A phenylalanine on a strand of the sporulation protein YabP, from Alicyclobacillus, marks a site where nonpolar side chains mingle with charged ones. An 89-residue helical minibinder faces this site with its first two helices.

The target sequence, which may be one domain of the protein: MGVLGLSAQDAHHVRLIGRTALEITGVERVSSFDVNAFELVTTLGNLYIEGESLHMKQFDVESGLVRIEGNISALQYADDSKRKGFARRLLR

The starting binder: MDRERLRELAEELFEVVVEYEEQGVDLMFLMKAVVAVQEALRGGEEERREAIREIIEVDEKVKRMKIPKDSELYKRMQRLIEEIRELLQ

Co-folded model of the target and the binder:
């Protein structure tokens, strides 16, 4: 019972490397994506990623790991009850 | 539905996309099919129907690509798409 709600396999982490690579854990679903934007459902909320030339380099649904490469310009969290309609439009 | 084989095919399709995107070929539309198949593997009937729609659309897009039909890329895409479609239906 010594687990304080921190589990490496279920925890949501974001690692941004040089603004050209993202490693994201705790991903439950990839809702949409293109070369300019990704929309991810994570264990800690919906995550919107903006950029250019974005491509998915790894997608493991069982471990919840997503790797994205490209030029990253923004990361923004919102949950389903606080959808950012205009922000989602800008990411398209 | 043979889930293990479907997962292996989706992983192989994913590898094709990554390999050729590193060479500058735009295969984002194929990655959308990969994601849809992975959702079908862990989801229910709705996810399966969405994956079927995606694979049909991807098949049509591949046939419209301006690449040689005897190329390794075209052959690999067509084989994987056909096998995935058969397993989903």
């Amino acid at each position: 019972m010594g687990v304080l709600g921190l589990s490496a396999q279920d925890a949501h982490h974001v690692r941004l490397i040089g603004r050209t690579a993202l490693e994201i854990t705790g991903v439950e679903r990839v809702s949409s994506f293109d070369v300019n934007a990704f929309e991810l459902v994570t264990t800690l909320g919906n995550l919107y990623i903006e950029g250019e030339s974005l491509h998915m380099k790894q997608f493991d649904v069982e471990s919840g790991l997503v790797r994205i490469e490209g030029n990253i310009s923004a990361l923004q969290y919102a949950d389903d009850s606080k959808r950012k309609g205009f922000a989602r439009r800008l990411l398209r | 539905m043979d889930r293990e084989r479907l997962r292996e095919l989706a992983e192989e399709l994913f590898e094709v996309v990554v390999e050729y995107e590193e060479q500058g070929v735009d295969l984002m539309f194929l990655m959308k099919a990969v994601v849809a198949v992975q959702e079908a593997l862990r989801g229910g009937e709705e996810e399966r129907r969405e994956a079927i729609r995606e694979i049909i659309e991807v098949d049509e897009k591949v046939k419209r690509m301006k690449i040689p039909k005897d190329s390794e890329l075209y052959k690999r895409m067509q084989r994987l798409i056909e096998e995935i479609r058969e397993l989903l239906q």

Every structure here is predicted, and every outcome comes from a model's score for the interface, with no experiment to confirm either. All mutations are in the binder, and each design is built on and compared with the best one so far, called the template.

What happens when Phe14Lys puts a charge in place of a ring on the first helix? The binder's Phe14 rests against the target's Lys57 and Gln58. The mutation is predicted to weaken binding, and the starting design remains the template. The variant cannot be placed reliably on the target, perhaps because lysine gives up a flat packing surface and brings positive charge close to Lys57.

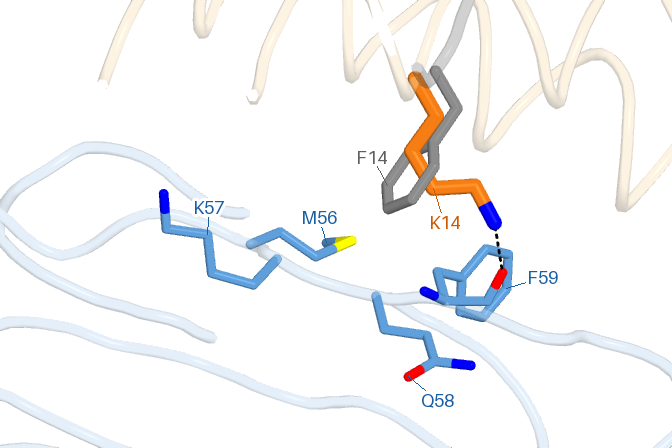
Phe14Lys beside target Met56, Lys57, Gln58 and Phe59, with the old side chain in gray, the new one in orange and target residues in blue. Each close-up shows one of several predicted models, with close polar atoms joined by dashes; only those that persist from model to model count as bonds in the text.

How does Phe14Tyr fare at the same spot? It adds a hydroxyl to the ring that lies on target Lys57 and Gln58. This design comes out far behind in the prediction, with no dependable binding geometry. There may be no room for the hydroxyl, or no partner to repay it for the water it sheds.

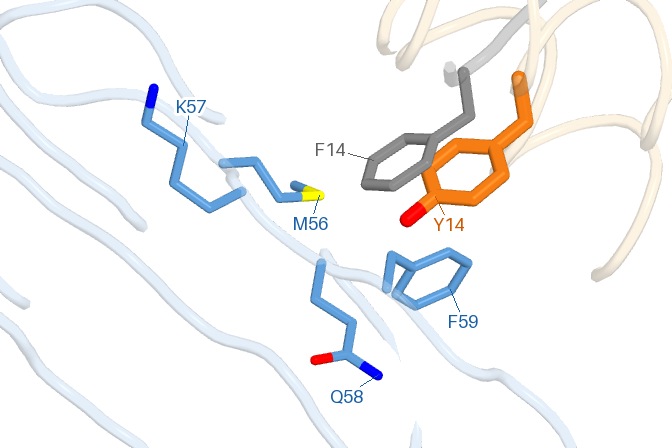
Phe14Tyr next to the target strand running from Met56 to Phe59.

What does Glu21Gln do farther along that helix? The binder's Glu21 touches target His55, and glutamine has nearly the same shape without the charge. The change is computed to be unfavorable. Gln21 still meets His55, but binder Phe14 loses target Lys57, and binder Val35 trades target Phe59 for Val30. The negative charge may help position the helix by His55 and Lys57.

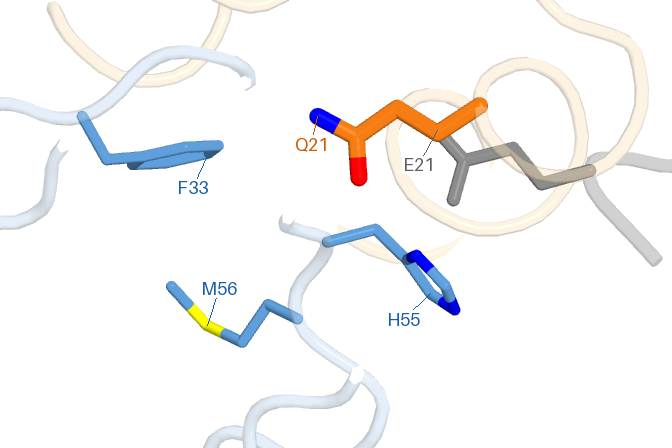
Glu21Gln with target Phe33, His55 and Met56.

What about Lys32Gln, on the second helix? The binder's Lys32 lies along target Phe33 and forms a hydrogen bond to its backbone. The mutation is predicted to destabilize the complex greatly, and the binder's placement becomes uncertain. Glutamine can also donate hydrogen bonds, but being shorter and neutral, it probably cannot both cover the ring and reach the backbone.

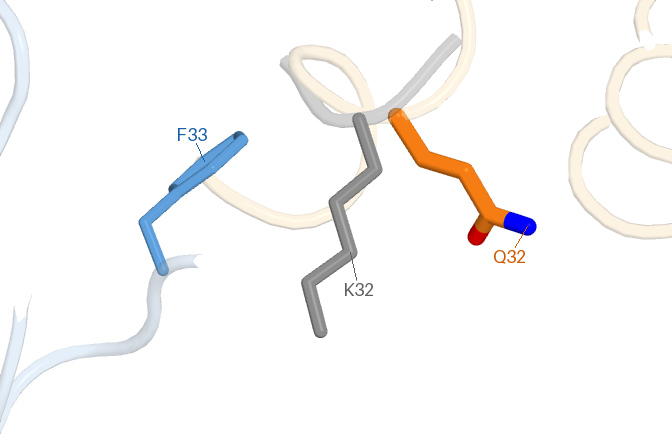
Lys32Gln near target Phe33, with the variant laid onto the template's pose.

How does the site respond to Met28Phe? The binder's flexible Met28 contacts the target's Phe33, Asp34, Val35 and His55. The design is inferior by the score. The new ring keeps all those neighbors except His55, which also slips away from binder Glu21, while binder Arg7 gains a salt bridge to target Glu62. A rigid ring here may nudge the binder off His55.

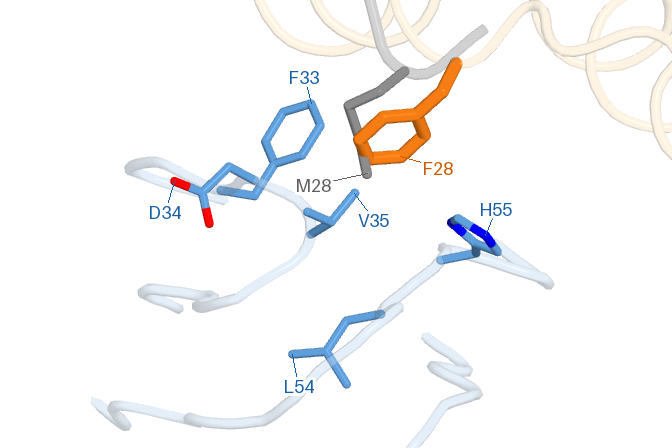
Met28Phe among target Phe33, Asp34, Val35 and His55.

What follows from Phe14Val? A small, branched side chain replaces the ring that meets target Lys57 and Gln58. The mutation is computed to be strongly unfavorable, and no trustworthy arrangement of the pair emerges. Being nonpolar is apparently not enough at this position, where valine lacks the reach and breadth of phenylalanine.

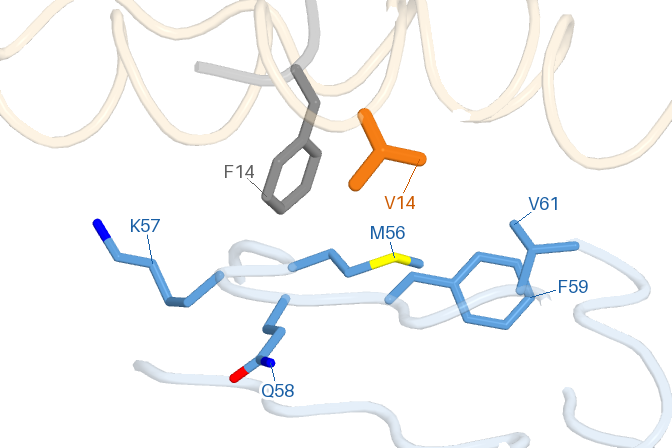
Phe14Val facing target Met56, Lys57, Gln58, Phe59 and Val61.

What do Glu22Lys, Met28Ile and Gln38Phe do together? In the template, Glu22 only grazes target Lys57, Met28 contacts target Phe33, Asp34, Val35 and His55, and Gln38 sits on target Phe59 and Val61. The combination is predicted to strengthen binding greatly, and all three mutations pass into a new template.

Lys22 has no lasting contact, Ile28 keeps target Phe33 and Asp34, and Phe38 takes over glutamine's partners. Target Met56 gains binder Phe14 as a neighbor and loses binder Met31. A ring plausibly suits the nonpolar Phe59 and Val61 better than an amide does, but the gain cannot be assigned to any one mutation.

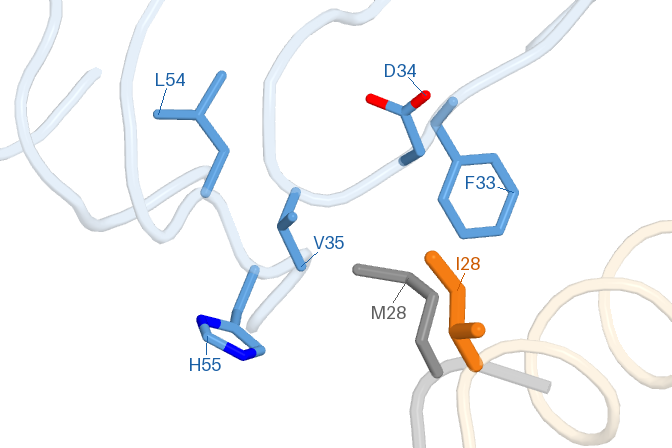
Met28Ile beside target Phe33, Asp34, Val35 and His55.

What if Ile28Met and Phe38Gln restore the earlier residues while Ile56Leu alters the third helix? The binder's Ile28 touches target Phe33 and Asp34, its Phe38 covers target Phe59 and Val61, and its Ile56 has no regular target partner. The design comes out behind in the prediction and is dropped.

Met28 regains the target's Val35, Gln38 meets Phe59 and Val61, and Leu56 stays out of contact. Binder Val35 also picks up target Met56, and binder Arg42 adds a hydrogen bond to the backbone of target Val61. Since Lys22 is retained, the result suggests that Ile28, Phe38 or both contribute to the earlier gain, although Ile56Leu clouds the comparison.

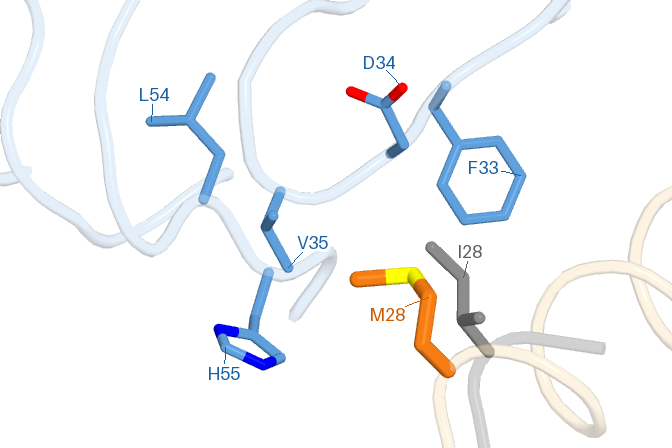
Ile28Met with target Phe33, Asp34, Val35 and His55 around it.

What is the effect of removing a side chain with Glu39Gly? The binder's Glu39, on the second helix, leans on target Arg29. The prediction is essentially unchanged, and the template keeps its glutamate. Glycine makes no persistent contact with the target, so the glutamate seems to add little despite lying beside an opposite charge.

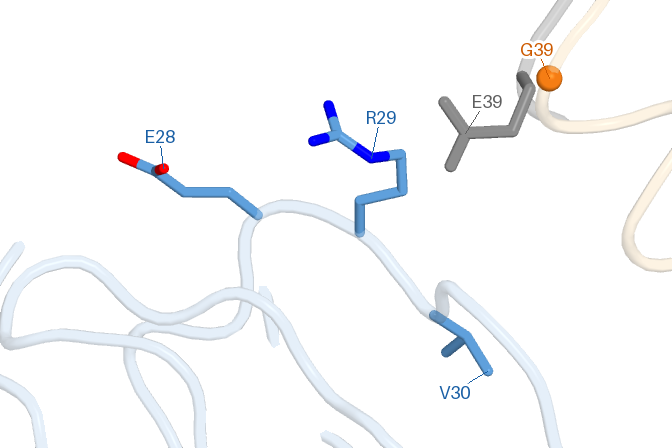
Glu39Gly opposite target Glu28, Arg29 and Val30.

How does a design with Phe14Leu, Ile28Thr and Met31Phe compare? The template's Phe14 now spans target Met56, Lys57, Gln58 and Phe59, while Ile28 touches target Phe33 and Asp34, and Met31 also meets Phe33. The design is far inferior by the score, and its position is too uncertain for contacts to be read. The lost ring, the polar threonine or crowding near Phe33 could each be responsible.

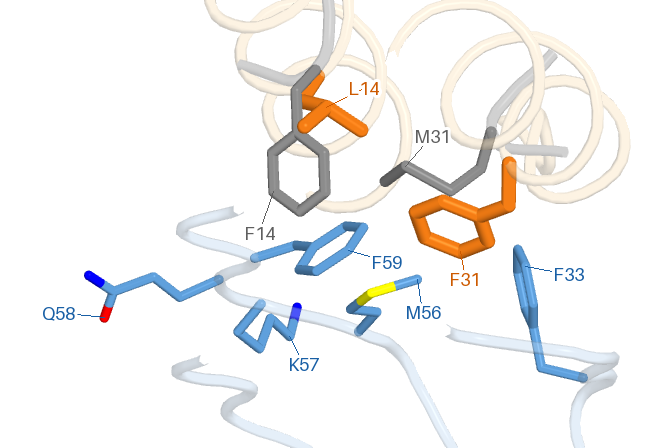
Phe14Leu and Met31Phe, overlaid on the template's pose, with target Phe33 and Met56 through Phe59.

What comes of combining Ile28Gly, Val35Leu and Glu39Gly? The binder's Ile28 contacts target Phe33 and Asp34, its Val35 contacts target Phe33 and Phe59, and its Glu39 contacts target Arg29. These mutations are predicted to destabilize the complex severely.

Leu35 reaches target Val30 and Met56 as well as both rings, and binder Met31 regains Met56. However, Gly28 only brushes Phe33, Gly39 has no steady partner, and binder Glu21 loses target His55. Glu39Gly is neutral alone, so suspicion falls on the lost isoleucine, the bulkier leucine, or the loosening of a helix by two glycines.

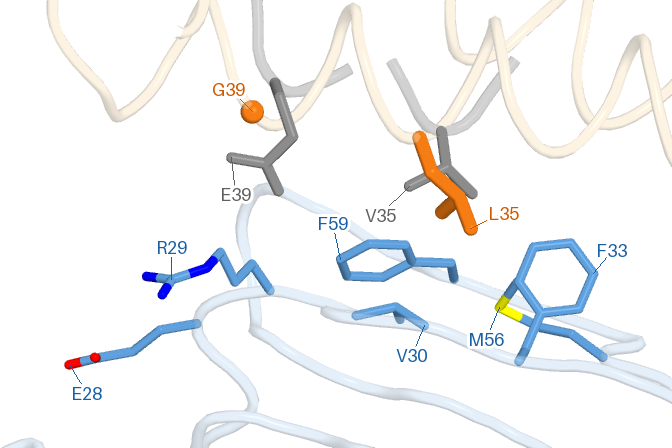
Val35Leu and Glu39Gly with target Arg29, Val30, Phe33, Met56 and Phe59.

Where do Phe14Tyr, Ile28Glu and Phe38Trp lead? The binder's Phe14 lies along target Met56 through Phe59, Ile28 sits by target Phe33 and Asp34, and Phe38 rests on target Phe59 and Val61. The set is computed to be highly unfavorable and yields no reliable complex. The tyrosine, already costly in the starting design, is a likely contributor. The new glutamate may also be repelled by Asp34, though the effects cannot be separated.

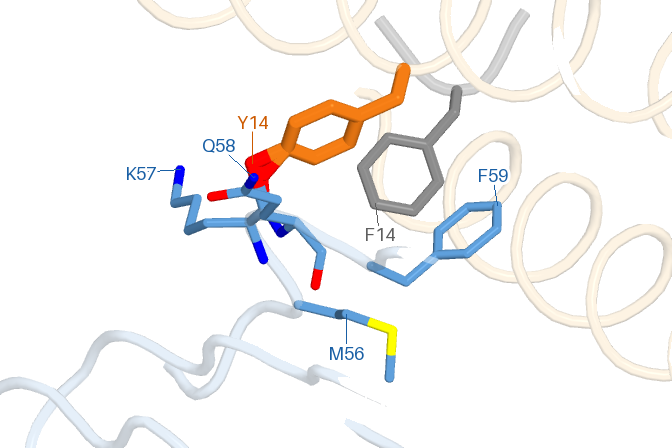
Phe14Tyr against target Met56, Lys57, Gln58 and Phe59.

What does Phe14Leu do on its own? The only change is to the binder ring that stretches across target Met56 through Phe59. It is predicted to weaken binding sharply, leaving the binder without a settled position. Taken with lysine, tyrosine and valine, leucine suggests that this stretch of strand prefers a flat, wholly nonpolar ring.

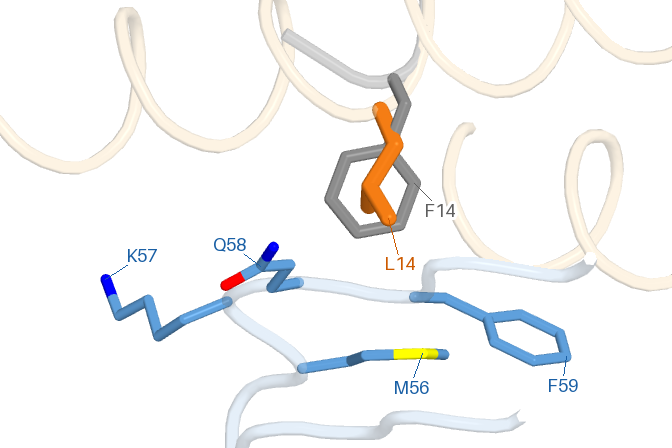
Phe14Leu alongside the target strand from Met56 to Phe59.

How does Arg42Trp play out, late in the second helix? The binder's Arg42 forms a hydrogen bond to the backbone of target Glu28 and touches target Val61. The design falls far behind in the prediction, and its contacts cannot be assigned with confidence. Tryptophan offers plenty of surface, but its stiff ring probably cannot deliver a donor to the backbone as the long arginine does.

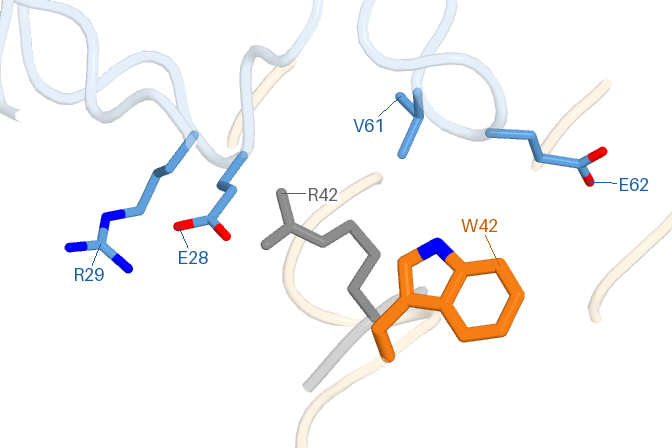
Arg42Trp, set onto the template's pose, near target Glu28, Arg29, Val61 and Glu62.

How does Glu21Gln behave in the current template? The binder's Glu21 still lies against target His55. The design is again inferior by the score. Gln21 holds that contact and binder Val35 gains target Met56, so the contacts do not explain the loss. The same result in two backgrounds points toward a role for the charge itself.

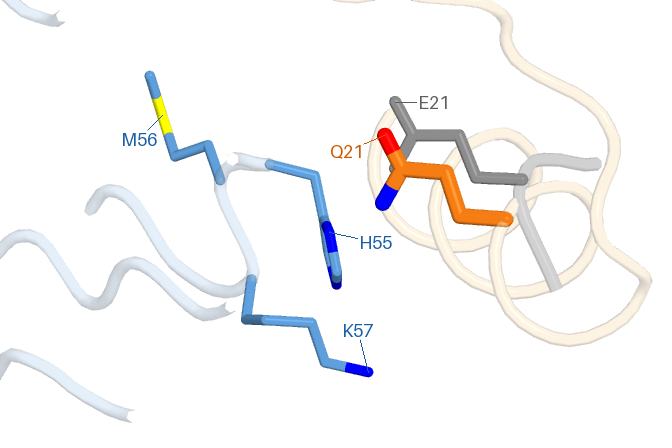
Glu21Gln beside target His55, Met56 and Lys57.

What happens with Ile28Gly, Val35Met and Glu39Gly? In the template, Ile28 meets target Phe33 and Asp34, Val35 bridges target Phe33 and Phe59, and Glu39 touches target Arg29. The design is computed to be very unfavorable, with no well-defined fit to the target. It shares both glycines with the Val35Leu design, so they may be a common cause, and neither design shows what a larger residue at binder position 35 would do alone.

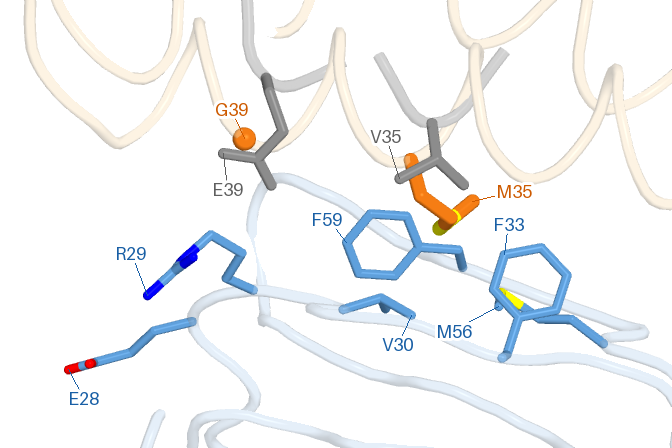
Val35Met and Glu39Gly facing target Arg29, Val30, Phe33, Met56 and Phe59.

What does the prediction make of Arg42Tyr? A ring tipped with a hydroxyl replaces the arginine that touches target Val61 and bonds to the backbone of target Glu28. The mutation is predicted to destabilize the complex greatly, and no credible placement is found. As with tryptophan, an aromatic donor seems unable to stand in for arginine's reach, flexibility or charge.

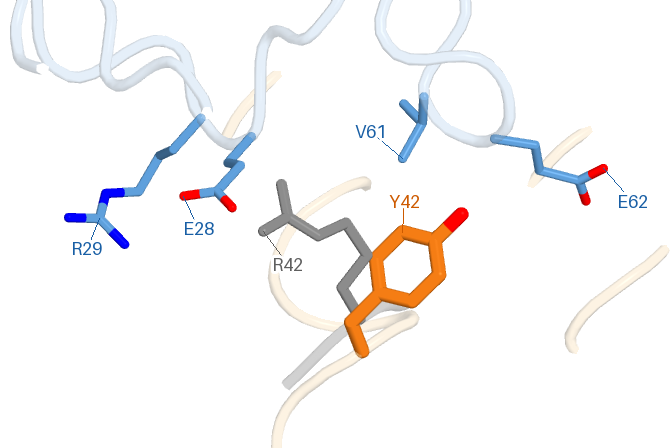
Arg42Tyr, superimposed on the template's pose, with target Glu28, Arg29, Val61 and Glu62.

What changes with Glu39His? The binder's Glu39 has target Arg29 as its partner. The mutation is predicted to stabilize the complex, and this design becomes the template. His39 keeps Arg29, extends onto target Val30 and forms a hydrogen bond to the Val30 backbone. Because simply removing the glutamate makes no real difference, the benefit probably comes from what histidine adds.

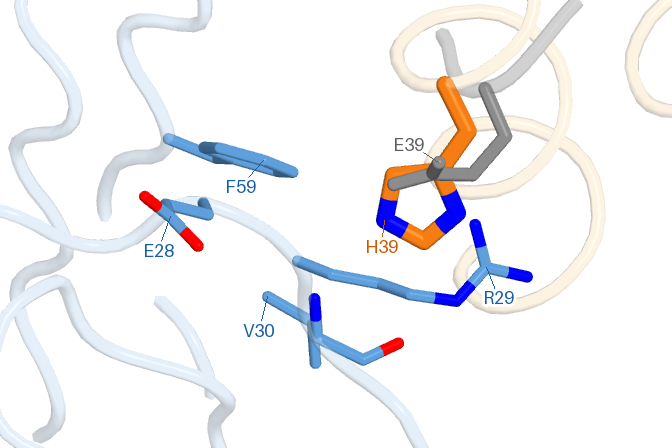
Glu39His with target Glu28, Arg29, Val30 and Phe59.

How does a larger ring fare in Phe38Trp? The binder's Phe38 sits on target Phe59 and Val61. The design comes out behind in the prediction, so phenylalanine stays. Trp38 keeps both partners and reaches target Val27, Val30 and Val66, while Phe59 exchanges binder Val35 for binder Val34. The extra bulk may disturb neighboring packing by more than its wider reach repays.

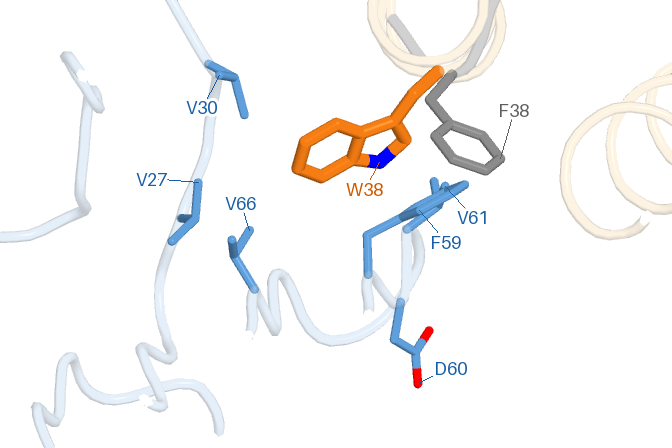
Phe38Trp among target Val27, Val30, Phe59, Val61 and Val66.

The best design overall carries Glu22Lys, Met28Ile, Gln38Phe and Glu39His. It is far superior to the starting binder by the score, and its interface is predicted with confidence.

Its sequence: MDRERLRELAEELFEVVVEYEKQGVDLIFLMKAVVAVFHALRGGEEERREAIREIIEVDEKVKRMKIPKDSELYKRMQRLIEEIRELLQ

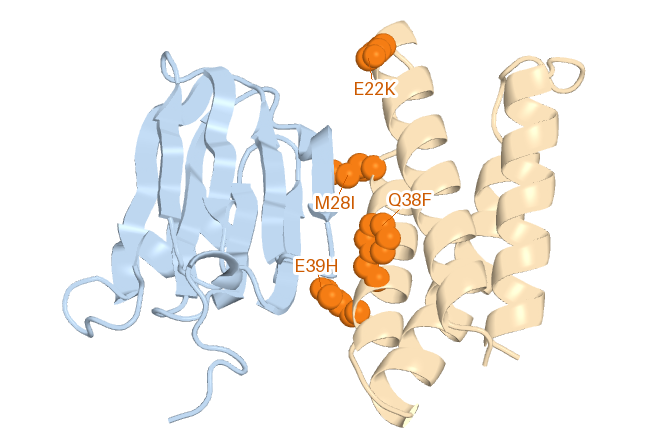
The whole final complex, with the target in pale blue, the binder in pale orange and the side chains that differ from the start as orange spheres.

What, then, does this target want from a binder? On the first helix, the predictions favor phenylalanine at position 14, lying across target Met56 through Phe59, and glutamate over glutamine at position 21, beside target His55. Binder Val18 touches target Lys57 and binder Arg7 forms a salt bridge with target Glu62, although neither is tested by mutation.

On the second helix, the favored design lays a nonpolar face of Ile28, Met31, Val35 and Phe38 over the target's Phe33, Met56, Phe59 and Val61, with much of the evidence coming from combined mutations. Polar side chains beside that face form hydrogen bonds to the target backbone: binder Lys32 to Phe33, His39 to Val30, and Arg42 to Glu28.

The predictions argue against replacing binder Phe14 even with close relatives, neutralizing Glu21, exchanging Lys32 for glutamine, or putting an aromatic ring in place of Arg42. They also disfavor phenylalanine at position 28, tryptophan at 38, and paired glycines at 28 and 39 alongside a larger residue at 35. Added bulk and wider contact are not enough in themselves, and the modelled site seems to reward side chains that fit its nonpolar patches or reach its backbone.